# Swapping side chains on a nanobody against ribonuclease P protein component 1

Our target is ribonuclease P protein component 1 from a Candidatus Woesearchaeota archaeon: MKKGLNLVKGELIGSAVKIVKAKNRSLEGLEGRIIDETQHTFVILQNKKRRTVLKDQIMIAYFPEHRLKVEGRLLKGKPEDRMKQKVKTK

Our starting binder is a 125-residue nanobody: QVQLVESGGGSVQAGGSLRLSCVASGDTDYINTMGWFRQAPGKEREGVAALRISNGNTYYADSVKGRFTVSLDNAKNTVYLQMNSLKPEDTALYYCAAREVYLSEYRGTIDTMYWGQGTQVTVSA

Predicted starting complex, target first:
């Protein structure tokens, strides 16, 4: 709960991630480690290959280190902009 | 889909011990938390103990602190409840539960719960 908010509000570089659901279905199941992030993209390293993923394509991401599924809308923007977002938690 | 199968219930005299086991199977990669609830006749189901898989943090109901221990064998997808110093008041149907957690922008935190069928624990005076 509180740690889930810290995840989306912080820098995501270094996090393991799996794309669970995406607008472009070829992205579904892509998993690896985020090695770069811009306002609109992640670069995910999987098996020594780099893949640039548009954040707008992500509907549901899973962060296995936190065991947390996250709606893609929460991952948009740069880390500093995400720190300003308000997200309901319970 | 997650299936939960409990075992280890039974009858014991007050002061005795039991160990419950719960094996999770199916699509278990997304489970955030596993734990135990119980329901005694005429009472509401109550949380007993839980373990967050990502960090091993545990929670216990006040009525069982110091007597019950929840633990996890993550490789086997199995959660345990060690119940010591049992009291007649612990008599209940014990349910294994698993929780997935989804963080949504508009709806906040949404839990999906999976439940076992329950295992009976009876503690005689």
């Amino acid at each position: 709960m509180k740690k889930g908010l810290n995840l989306v509000k912080g820098e995501l570089i270094g996090s393991a991630v799996k794309i669970v659901k995406a607008k472009n279905r070829s992205l579904e199941g892509l998993e690896g480690r985020i090695i770069d992030e811009t306002q609109h993209t992640f670069v995910i390293l999987q098996n020594k290959k780099r893949r640039t993923v548009l954040k707008d394509q992500i509907m549901i991401a899973y962060f296995p280190e936190h065991r947390l599924k996250v709606e893609g809308r929460l991952l948009k923007g740069k880390p500093e902009d995400r720190m300003k977002q308000k997200v309901k938690t319970k | 889909q997650v299936q939960l199968v409990e075992s280890g219930g039974g009858s014991v005299q007050a002061g005795g011990s039991l160990r419950l086991s719960c094996v999770a199977s199916g699509d278990t990669d997304y489970i955030n938390t596993m734990g135990w609830f119980r329901q005694a006749p005429g009472k509401e189901r109550e949380g007993v103990a839980a373990l967050r898989i990502s960090n091993g943090n545990t929670y216990y109901a006040d009525s069982v602190k110091g007597r019950f221990t929840v633990s996890l064998d993550n490789a086997k997808n199995t959660v345990y409840l060690q119940m010591n110093s049992l009291k007649p008041e612990d008599t209940a149907l014990y349910y294994c539960a698993a929780r997935e957690v989804y963080l949504s922008e508009y709806r906040g935190t949404i839990d999906t719960m999976y439940w076992g069928q329950g295992t009976q624990v009876t503690v005689s005076a």

The site centres on the target's strand from R67 to E71. The binder's CDR3 loop pairs with it backbone to backbone and reaches the helix carrying R73 and L74. CDR1 meets the target's K18, V20, Y62, R67 and K69, while CDR2 touches H66 and R67. Numbering is sequential along each chain, with no antibody scheme.

Nothing here is measured: structures are computed, and every verdict on binding comes from a predicted interface score. Each candidate makes two swaps in the best design so far and is compared with it.

## E105F and G108A

We begin in CDR3. The binder's E105 forms a salt bridge with the target's R73 and touches L74, but sits near the like-charged E71. G108 grazes the target's K88 and T89.

This candidate is inferior by the score. F105 lies against R73 and L74, while A108 finds no steady partner. Losing the salt bridge may cost more than the ring returns.

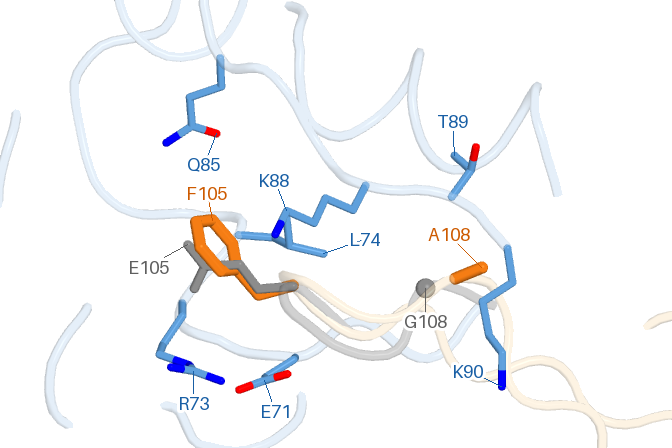
E105F and G108A near the target's E71, R73, L74 and K88, with old side chains gray, new ones orange and target residues blue. Throughout, dashed lines are the polar contacts of just the one model drawn; the text follows the consensus of the predictions, so the two can differ.

## D29N and V101T

In CDR1, D29 makes a backbone hydrogen bond to the target's Y62. In CDR3, V101 rests on the target's L68 and pairs its backbone with K69.

By the score, the result is inferior. Those contacts survive, and T101 adds the target's M1. A hydroxyl may suit the greasy L68 poorly, though the contacts offer no clear explanation.

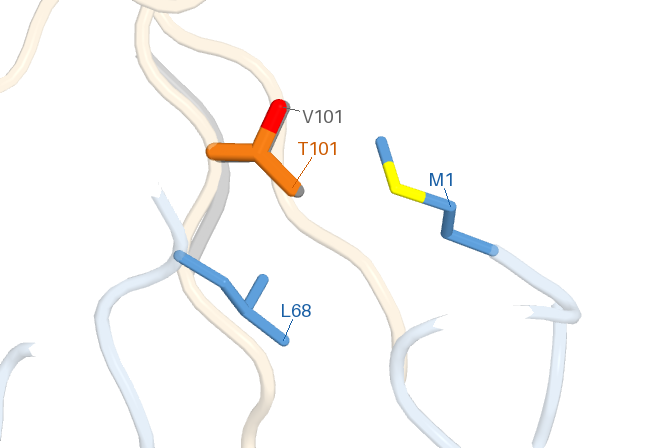
V101T beside the target's M1 and L68.

## Y102L and Y106D

Both positions belong to CDR3. Y102 spreads over the target's I60, K69, V70 and E71, whereas Y106 only brushes E71, R73 and K88.

The candidate is superior by the score, and we carry both swaps forward. L102 keeps K69 and V70, D106 forms a salt bridge with R73, and the binder's S104 gains a hydrogen bond to E71. The charge pair and a resettled loop may both help.

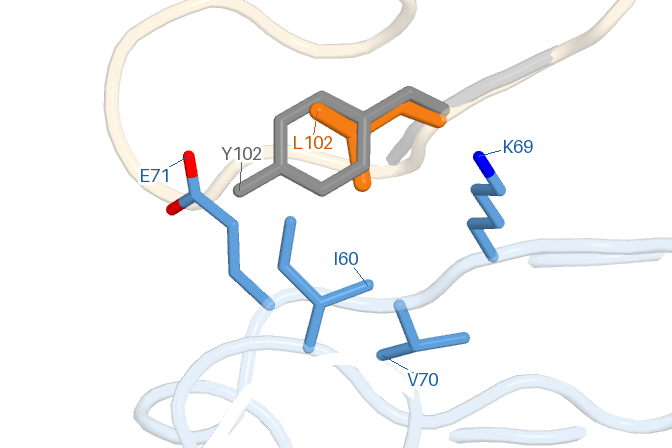
Y102L beside the target's I60, K69, V70 and E71.

## Y30W and I31W

Back in CDR1, Y30 hydrogen-bonds to the target's K18 and lies across V20, Y62 and K69. I31 holds the target's R67 through its backbone.

Two tryptophans prove inferior by the score. W30 covers the same patch but loses the hydrogen bond, and W31 adds no contact. The extra bulk apparently buys little.

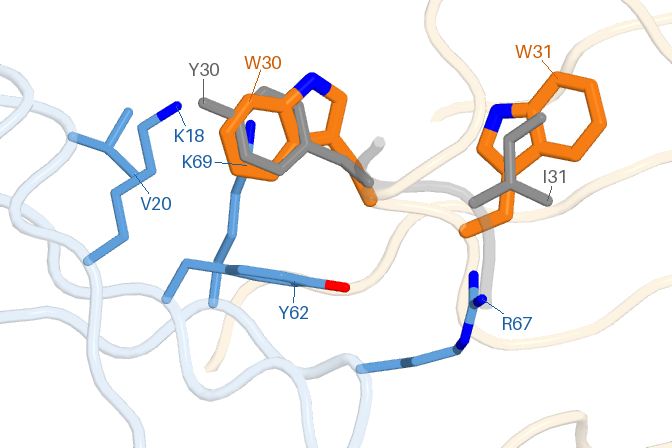
Y30W and I31W with the target's K18, V20, Y62, R67 and K69.

## N32F and E105A

CDR1's N32 hydrogen-bonds to the backbone of the target's R67. E105 still bridges to the target's R73, touches L74 and binds E71 through its backbone.

The score rates this pair superior, so it becomes the best design so far. F32 packs against the target's M1 and R67, while A105 keeps the backbone bond and touches R73 and L74. Perhaps the ring adds useful nonpolar contact, and D106 makes a second acid unnecessary.

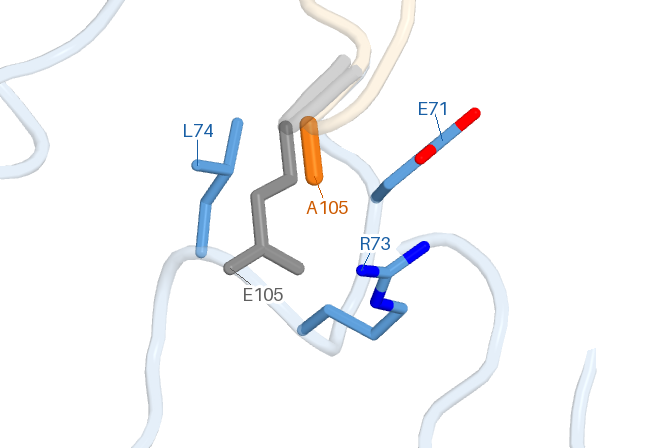
E105A beside the target's E71, R73 and L74.

## I53V and T109V

CDR2's I53 leans on the target's R67, and CDR3's T109 on its M1.

The score is essentially unchanged, and we keep neither swap. V53 still reaches R67, while V109 trades M1 for a backbone bond with the target's K88. Both positions seem to tolerate modest changes.

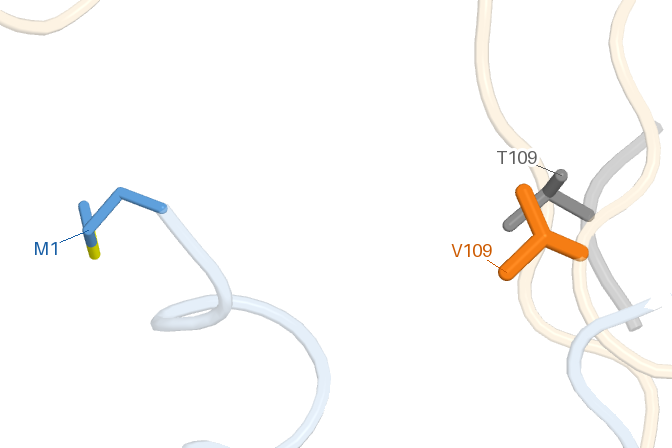
T109V near the target's M1.

## Y30L and S54H

Y30 now covers the target's V20, Y62 and K69, and CDR2's S54 touches the target's H66.

This one is far inferior by the score. H54 adds contact with R67, but L30 no longer reaches V20. Leucine may cover the patch less well than a flat ring, though histidine could share the blame.

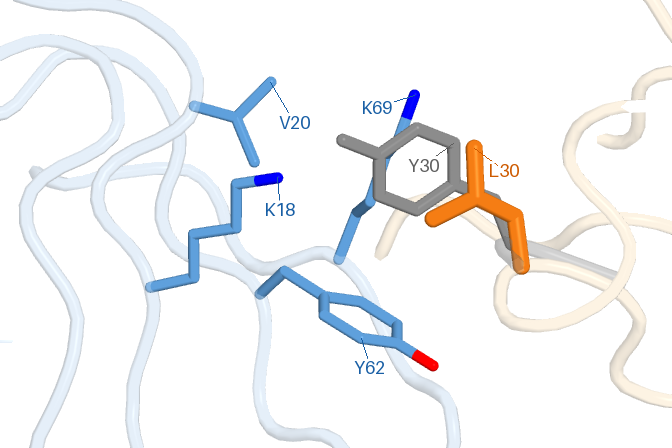
Y30L facing the target's K18, V20, Y62 and K69.

## Y30V and V101P

Here the same tyrosine changes along with V101, which touches the target's M1 and L68 and pairs with the backbone of K69.

The outcome is inferior by the score. V30 scarcely reaches the target. P101 keeps the side-chain contacts but loses the strand pairing, as expected for a residue without a backbone NH. Either loss could matter.

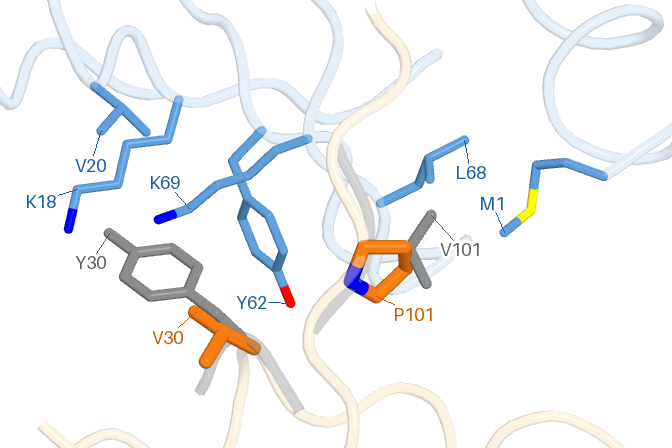
Y30V and V101P with the target's M1, V20, Y62, L68 and K69.

## Y30L and L103R

Y30 leaves its patch again, now together with CDR3's L103. That leucine nestles among the target's G4, L5, V8, V70 and L74, its backbone bonded to K69 and E71.

By the score, the candidate is far inferior, and the prediction cannot place it reliably. Burying a charge among nonpolar residues is plausibly costly, but Y30L has already appeared in a large drop.

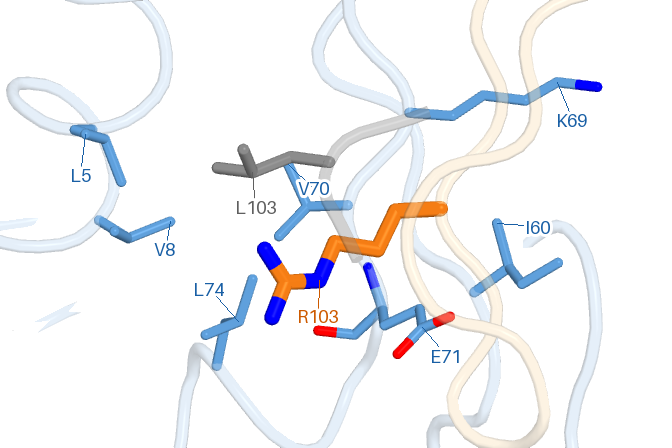
L103R, overlaid on the earlier design's pose, with the target's L5, V8, V70 and L74.

## Y30K and L102V

Y30 lies on the target's V20, Y62 and K69, while L102 spans K69, V70 and E71.

The score marks this pair far inferior. K30 makes only glancing contact, and V102 retains just K69. Lysine may be repelled by the target's basic residues, and valine may be too short.

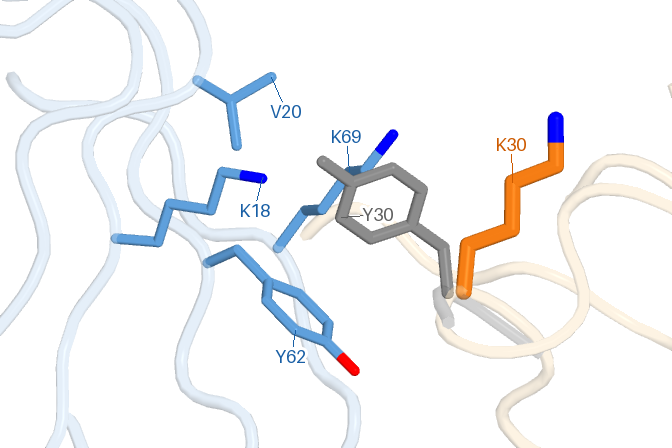
Y30K near the target's K18, V20, Y62 and K69.

## Y30F and L103Q

Now Y30 gives up only its hydroxyl, and L103, in the target's nonpolar pocket, becomes a polar amide.

The result is inferior by the score. F30 preserves the ring's contacts. Q103 keeps its backbone bonds and touches the target's L68 and V70, but loses G4, L5, V8 and L74. That suggests the pocket prefers a hydrophobic occupant.

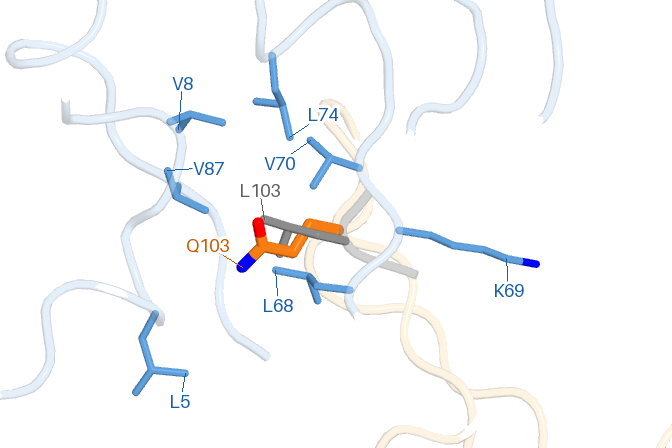
L103Q among the target's L5, V8, L68, V70 and L74.

## V101Y and A105Q

Both CDR3 side chains grow. V101 sits against the target's M1 and L68, and A105 against its R73 and L74.

This candidate comes out far inferior by the score. Q105 gains a hydrogen bond to R73, yet Y101 loses L68. The ring may fit badly where valine sat, although we cannot separate the two effects.

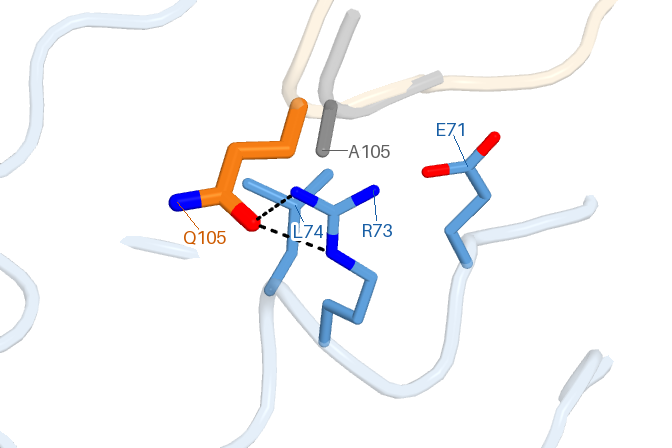
A105Q beside the target's E71, R73 and L74.

## Y30F and R52Y

Y30, on the target's V20, Y62 and K69, again sheds its hydroxyl. CDR2's R52 sits near the target's K3, positive beside positive.

By the score, the pair is inferior. F30 holds the same patch, Y52 has no steady partner, and the binder's F32 shifts from the target's M1 to L68. Removing a likely repulsion is not enough, and the contacts do not clearly say why.

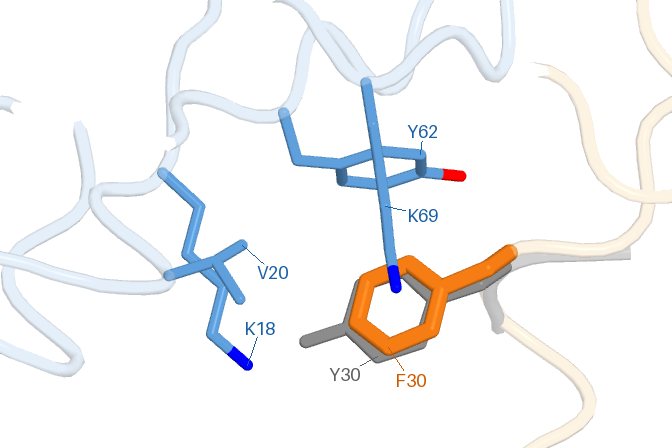
Y30F facing the target's K18, V20, Y62 and K69.

## R99E and G108P

These CDR3 residues hardly engage the target: R99 skims its M1, and G108 its K88.

The score finds the candidate inferior. Yet the binder's E99 and D111 both form salt bridges with the target's K3, and P108 touches K90. Proline might strain the loop, but the contacts leave the drop unexplained.

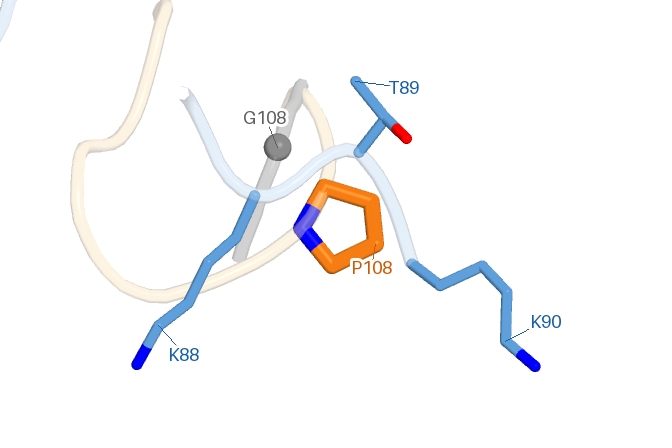
G108P near the target's K88, T89 and K90.

## R52S and T109N

R52 again stands near the target's like-charged K3, while T109 touches its M1.

This variant is inferior by the score. N109 keeps M1, S52 has no lasting contact, and the binder's S54 loses the target's H66. As with R52Y, the loss of arginine may cost something beyond its direct contacts, perhaps support for the loop.

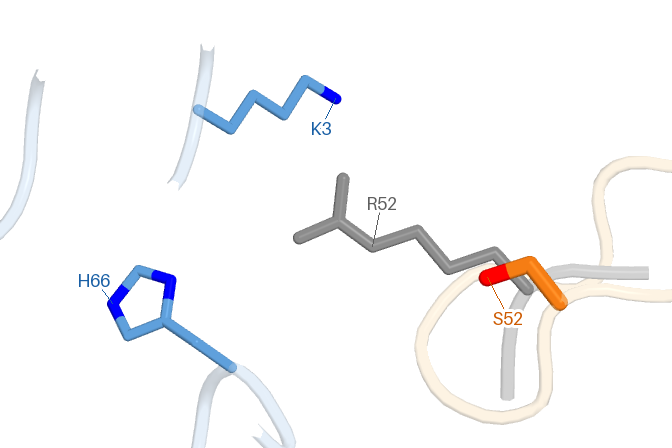
R52S near the target's K3 and H66.

## Y30E and D106E

Y30 covers the target's V20, Y62 and K69, and D106 forms its salt bridge with the target's R73.

The two glutamates are inferior by the score. E106 preserves that bridge, and E30 adds one to K69 but loses V20. A charge pair seems a poor replacement for the ring, though the longer acid at 106 could contribute.

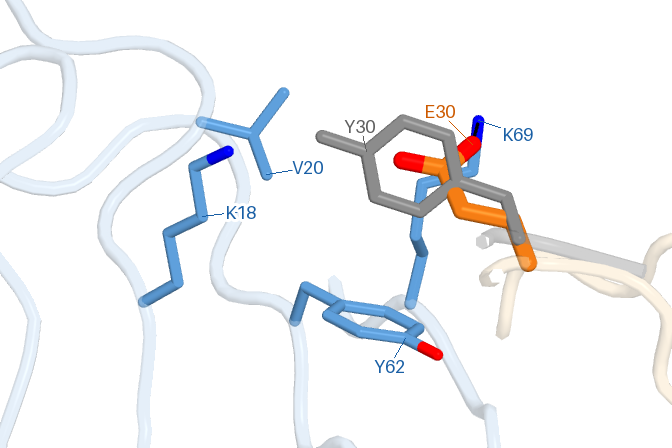
Y30E facing the target's K18, V20, Y62 and K69.

## S104P and T109V

In CDR3, S104 touches and hydrogen-bonds to the target's E71, while T109 rests on its M1.

The score places this candidate far inferior, with no trustworthy binding pose. Since T109V was tolerated alongside I53V, proline is the likelier cause. It removes the hydroxyl and may distort the backbone next to L103.

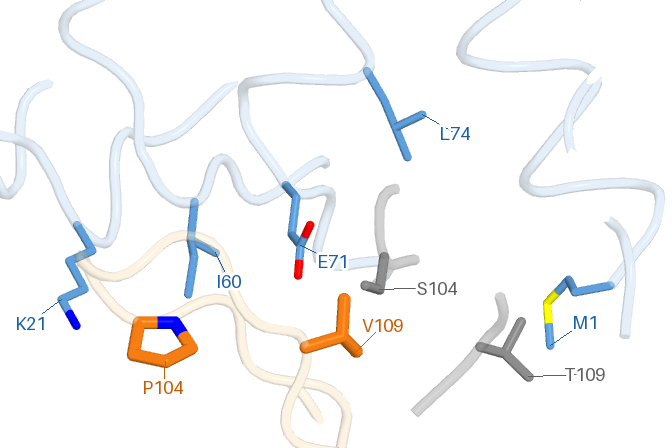
S104P and T109V, overlaid on the earlier design's pose, with the target's M1, E71 and L74.

## S54G and D106G

S54 touches the target's H66, and D106 pairs with its R73.

Two glycines are inferior by the score. G54 only grazes the target's R67, and G106 loses steady contact altogether. The missing salt bridge and looser loops are both plausible causes.

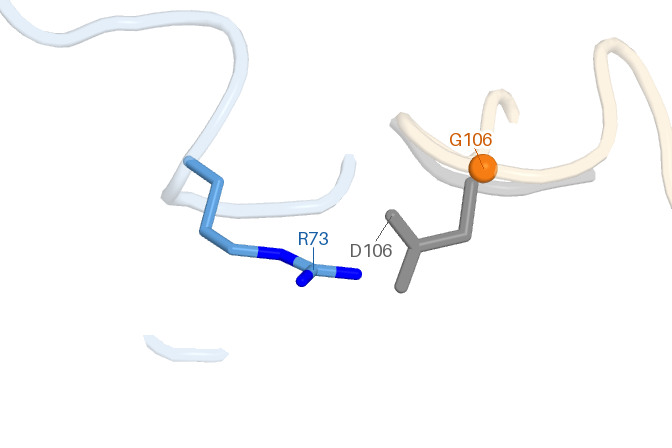
D106G near the target's R73.

## The design and its site

The best design overall carries N32F, Y102L, E105A and Y106D: QVQLVESGGGSVQAGGSLRLSCVASGDTDYIFTMGWFRQAPGKEREGVAALRISNGNTYYADSVKGRFTVSLDNAKNTVYLQMNSLKPEDTALYYCAAREVLLSADRGTIDTMYWGQGTQVTVSA

By the score it is far superior to the start, though its predicted interface is only moderately confident.

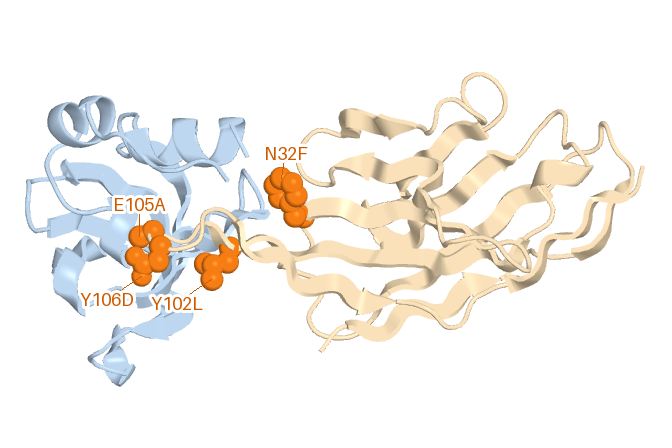
The whole final complex, with the target pale blue, the binder pale orange and side chains that differ from the start as orange spheres.

So what does this target want? Because swaps came in pairs, single-position preferences are inferences. The predictions favor a CDR3 that pairs with the target's K69 and E71 through binder positions 101 and 103. They favor compact valine at 101, leucine at 102, and leucine at 103 filling the pocket of the target's L5, V8, V70 and L74. Further along, they favor serine at 104 for the target's E71, small alanine at 105, and aspartate at 106 for its R73.

In CDR1, they favor tyrosine at 30 across the target's V20, Y62 and K69, and phenylalanine at 32 against its M1 and R67. Every candidate replacing Y30 fares worse, as do both replacing CDR2's R52.

The predictions argue against proline at 101 or 104, polar or charged residues at 103, and giving up nonpolar packing to gain a hydrogen bond or salt bridge.